User: The target is the SNRNP25 ubiquitin-like domain-containing protein from Lichtheimia, possibly just one domain of it: MIEELETLIAIEQGRAYRIKVDRNKLEPMYIVVKQASSIRDIKRLIQIQFGRIHPQQRVSWKYIWRTFCLSFKGKRLLDDEAVVSQLGIAQDSVLTFTKLAFEKGNHRPAWRRRQHS

The starting nanobody, numbered sequentially along its chain, is: QVQLVESGGGSVQAGGSLRLSCAASGYTSNFLALGWFRQAPGKEREGVAALLVIFYIPYYADSVKGRFTVSLDNAKNTVYLQMNSLKPEDTALYYCAAQSRGGPLGLDPSLFDYWGQGTQVTVSA

Where do they meet?

Expert: The site includes the target's helical F50, W61, Y63, I64 and T67, strand residues F68 and F97, and loops around R23–L26 and H54–S60. The nanobody mainly uses CDR2, with help from CDR1 and CDR3. All structures and outcomes here come from modelling, without experimental testing. Each step is compared with the reference, the best design so far.

User: What does Y56->E/L105->I do?

Expert: It is predicted to weaken binding greatly. In the reference, CDR2's Y56 lies against target N24, K25 and L26, and CDR3's L105 against target T67 and F68. The variant has no reliable placement, so its contacts are unknown. Losing the ring or reshaping the leucine could each spoil the fit.

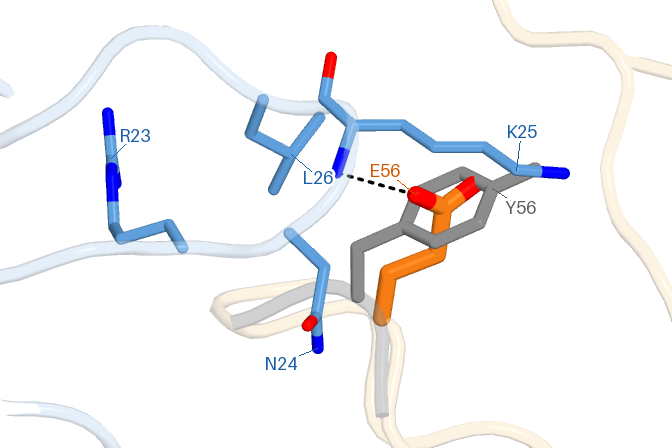
Y56->E beside target R23–L26, with the old side chain gray, the new one orange and target residues blue. Here and below, any dashes link polar atoms that lie close in one sampled model; the text follows the consensus of the predictions, so the two can differ.

User: And F31->H/D108->S?

Expert: This pair is predicted to destabilize the complex severely. CDR1's F31 makes a backbone hydrogen bond to target Q57, while CDR3's D108 only grazes target E103 and G105. No dependable arrangement emerges afterwards, and the old contacts don't explain why.

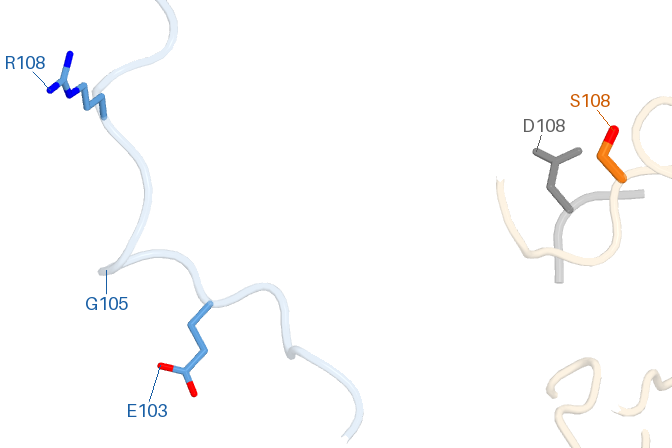
D108->S near target E103, G105 and R108.

User: What about G103->S/G106->P in CDR3?

Expert: The prediction is weaker binding. Both glycines have only marginal contacts; S103 now rests against target Y63, and P106 brushes it. But the nanobody shifts, and its L52 and I57 lose target I64 and F97, respectively. Replacing flexible glycines may constrain the loop unfavorably.

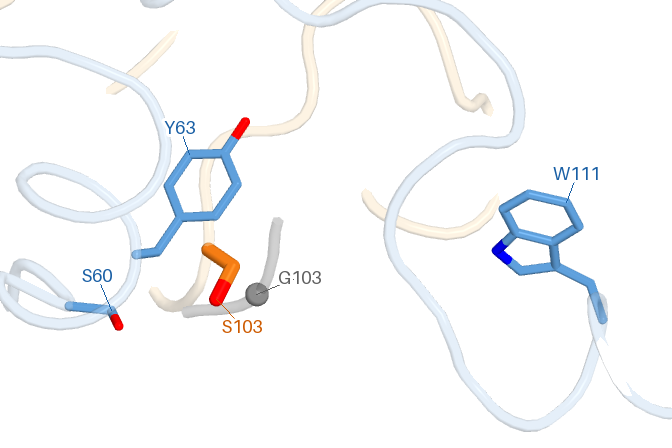
G103->S with target S60, Y63 and W111.

User: How does Y56->D/L111->K fare?

Expert: It is predicted to be deleterious. D56 keeps the tyrosine's partners and adds a hydrogen bond to the backbone of target K25, while K111 in CDR3 loses the leucine's faint contact with target R112. The nanobody moves, and its F55 loses a backbone hydrogen bond to target N24. An added bond does not guarantee a better interface.

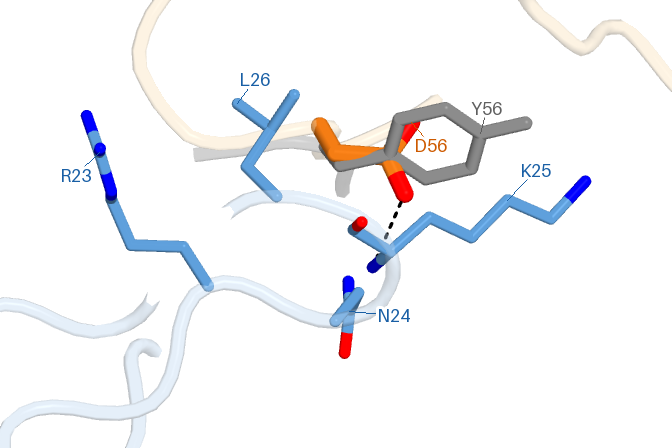
Y56->D alongside target R23–L26.

User: What happens with N30->S/I54->N?

Expert: Binding is predicted to strengthen greatly, and this becomes the reference. CDR2's I54 sits against target F50, Q57, V59 and I64. N54 keeps the backbone hydrogen bond to target R23 and the F50 contact, reaches target H54 and hydrogen-bonds to Q57. An amide plausibly suits this partly polar spot. CDR1's residue 30 moves from skimming target Q56 and R58 to lying near Q57, and the nanobody settles with its F55 against target I64. Neither replacement can take sole credit.

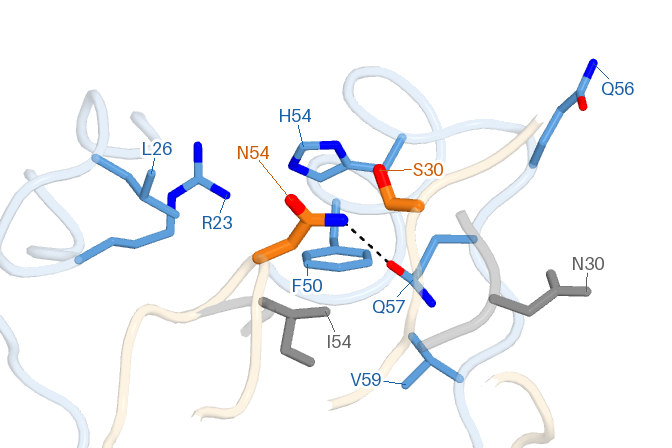
I54->N and N30->S among target R23, F50, H54, Q56, Q57 and V59.

User: From there, L32->S/Y56->E?

Expert: A large loss of stability is predicted, with no trustworthy model of the complex. CDR1's L32 only skirts target Q57–V59, but may support the binding loops. Glutamate again removes the ring beside target N24–L26, though a second replacement again obscures its role.

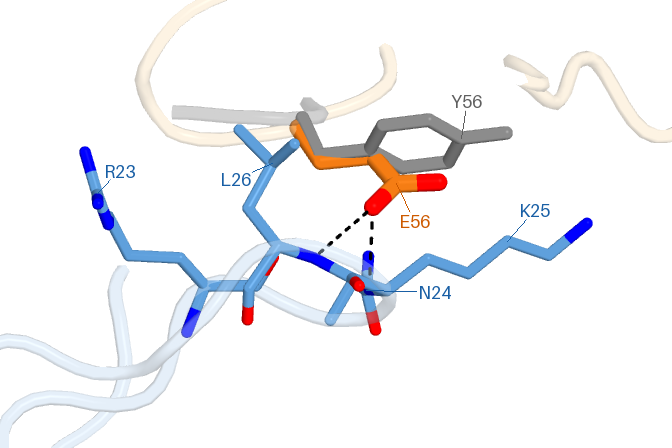
Y56->E next to target R23–L26.

User: And L32->V/L52->V?

Expert: These are predicted to be strongly deleterious, leaving the binding geometry uncertain. CDR2's L52 touches target F68, and the shorter valine may not reach it. Shortening nanobody L32, near target Q57–V59, could also contribute.

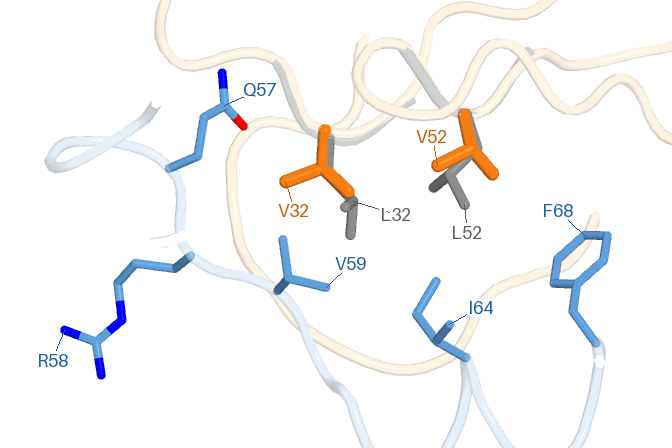
L32->V and L52->V with target Q57–V59, I64 and F68.

User: What comes of Y59->H/G103->F?

Expert: Predicted binding weakens sharply, and the variant cannot be placed reliably. CDR2's Y59 lightly touches target K99, and CDR3's G103 lies near target S60 and Y63. A bulky ring may not fit there. Both replacements of G103 accompany losses, though neither occurs alone.

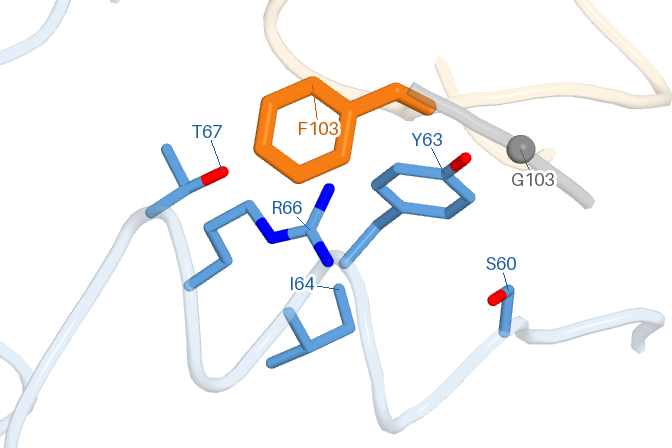
G103->F, overlaid on the reference pose, near target S60, Y63, I64, R66 and T67.

User: How about L32->V/N54->I?

Expert: The complex is predicted to be much less stable. I54 retains the backbone bond to target R23 and touches F50 and V59, but loses the asparagine's links to target Q57 and H54. Nanobody F55 also leaves target F50 and I64, and V32 grazes only target R58. This supports a role for N54, although V32 may share responsibility.

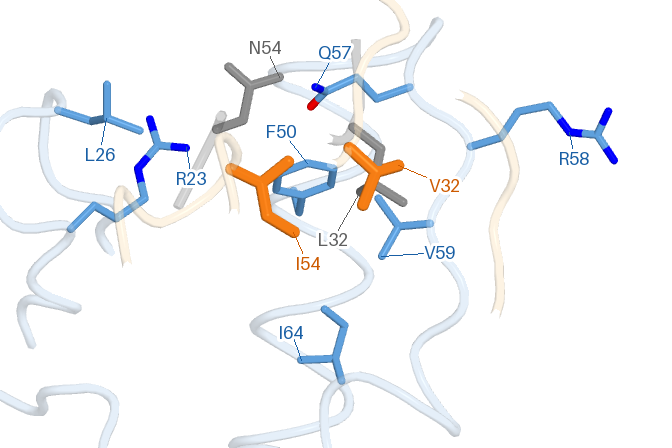
N54->I and L32->V amid target R23, F50, Q57–V59 and I64.

User: What does F55->M/Y59->T give?

Expert: It is predicted to weaken binding considerably, with no credible pose. CDR2's F55 nestles among target F50, W61, I64 and F97, a hydrophobic pocket that flexible methionine may fill less well. Threonine also removes the nanobody ring near target K99.

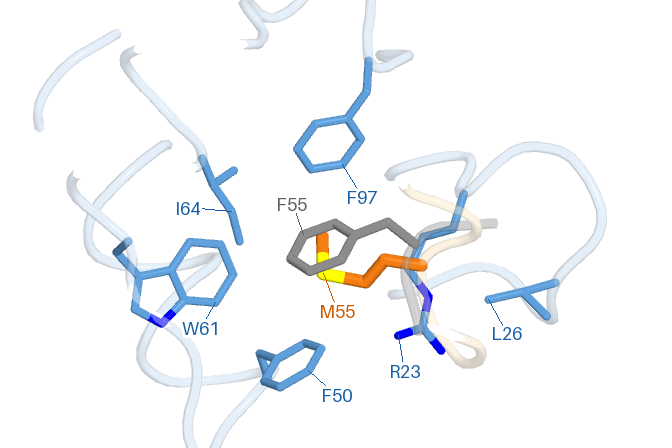
F55->M facing target F50, W61, I64 and F97.

User: And S30->E/F55->Y?

Expert: The predicted effect is highly deleterious, and the new contacts are unresolved. Tyrosine could push a hydroxyl into that nonpolar pocket, while glutamate adds bulk and charge where the serine sits by target Q57.

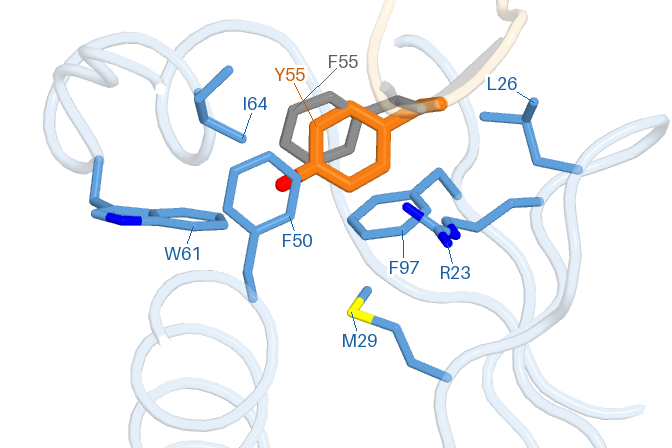
F55->Y, superimposed on the reference pose, with target F50, W61, I64 and F97.

User: What about I57->L/G102->P?

Expert: This is predicted to stabilize the complex, and both replacements carry forward into the reference. CDR2's L57 contacts target F68 and F97, as isoleucine does. In CDR3, G102 merely brushes target R58 and S60, whereas P102 presses against R58 and V59. Proline may add surface and steady the loop, but a better leucine fit could matter too.

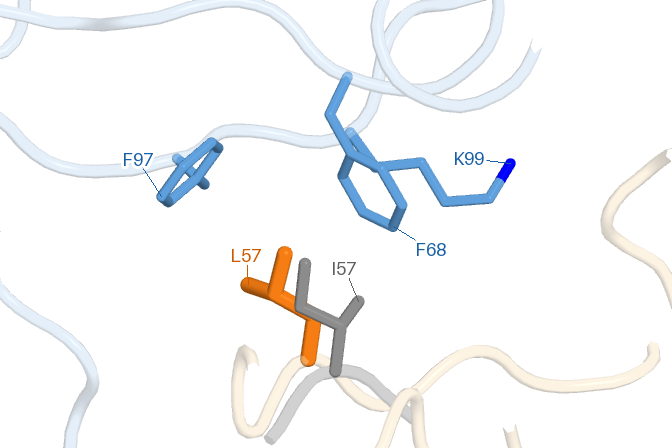
I57->L beside target F68, F97 and K99.

User: How does L32->T/Y56->F do?

Expert: Binding is predicted to weaken drastically, and no reliable complex emerges. Phenylalanine keeps the ring that meets target N24–L26 but lacks the hydroxyl. Every variant replacing nanobody L32 fares much worse, so the threonine may matter despite that position's slight contact with target Q57–V59.

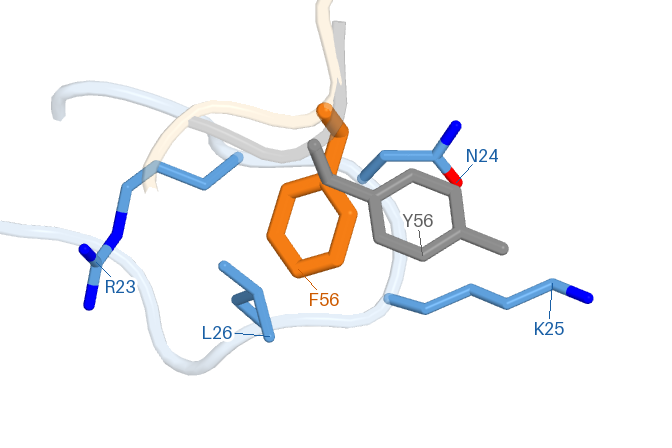
Y56->F, laid onto the reference pose, by target R23–L26.

User: And L52->F/F55->Q?

Expert: Together they are predicted to destabilize the complex heavily, leaving its arrangement unclear. Glutamine would put a polar amide in the hydrophobic pocket, and a ring at nanobody position 52 may crowd target F68.

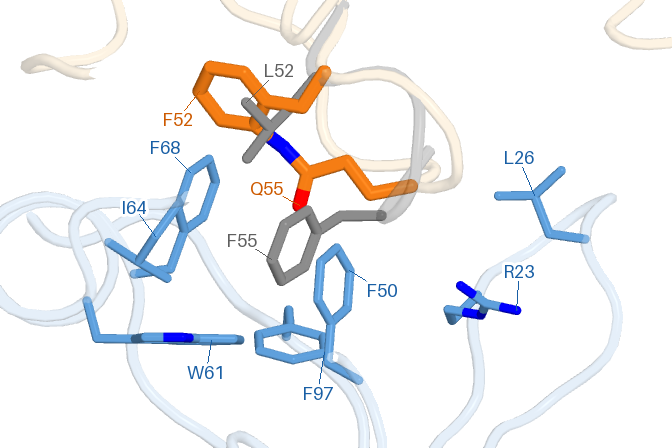
F55->Q and L52->F, overlaid on the reference pose, with target F50, W61, I64, F68 and F97.

User: What does F55->L/G106->Q do?

Expert: It is predicted to be roughly neutral, so the reference stays. L55 keeps all of the phenylalanine's pocket partners, suggesting that aromaticity is dispensable there. Neither G106 nor Q106 in CDR3 makes lasting contact with the target.

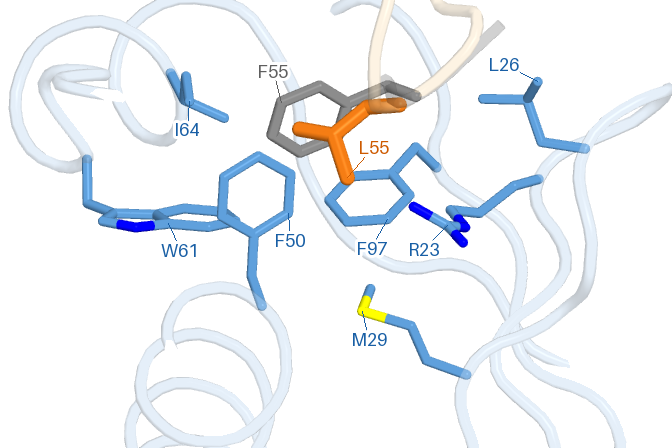
F55->L among target F50, W61, I64 and F97.

User: Which design is best overall?

Expert: The one carrying N30->S/I54->N/I57->L/G102->P, which has a confidently modelled interface and is predicted to bind much more strongly than the start: QVQLVESGGGSVQAGGSLRLSCAASGYTSSFLALGWFRQAPGKEREGVAALLVNFYLPYYADSVKGRFTVSLDNAKNTVYLQMNSLKPEDTALYYCAAQSRPGPLGLDPSLFDYWGQGTQVTVSA

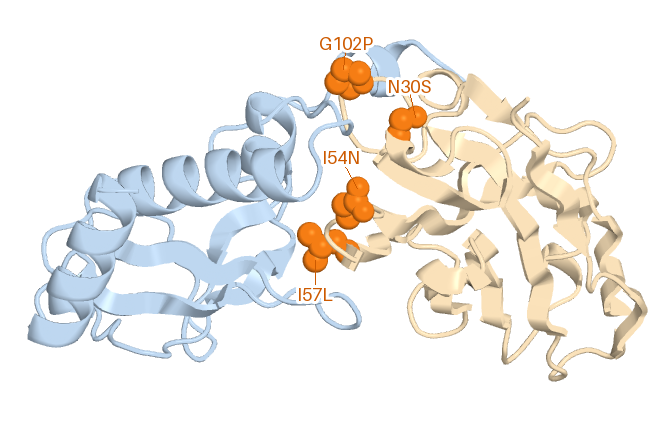
The final complex, with the target pale blue, the nanobody pale orange and side chains that differ from the start as orange spheres.

User: So what does this target want from a binder?

Expert: The predictions favor a hydrophobic CDR2 with a polar anchor. Phenylalanine or leucine at nanobody position 55 fills the target's F50/W61/I64/F97 pocket, leucines at 52 and 57 cover target F68, and tyrosine at 56 lies along target N24–L26. Asparagine at 54 hydrogen-bonds to target Q57, as does the backbone of nanobody S30. In CDR3, P102 meets target R58 and V59, P104 meets Y63, and L105 meets I64, T67 and F68.

They favor keeping nanobody L32, Y59 and G103, and avoiding polar groups or methionine at 55, acids at 56 and size changes at 52. Because all replacements come in pairs, these individual preferences remain inferences.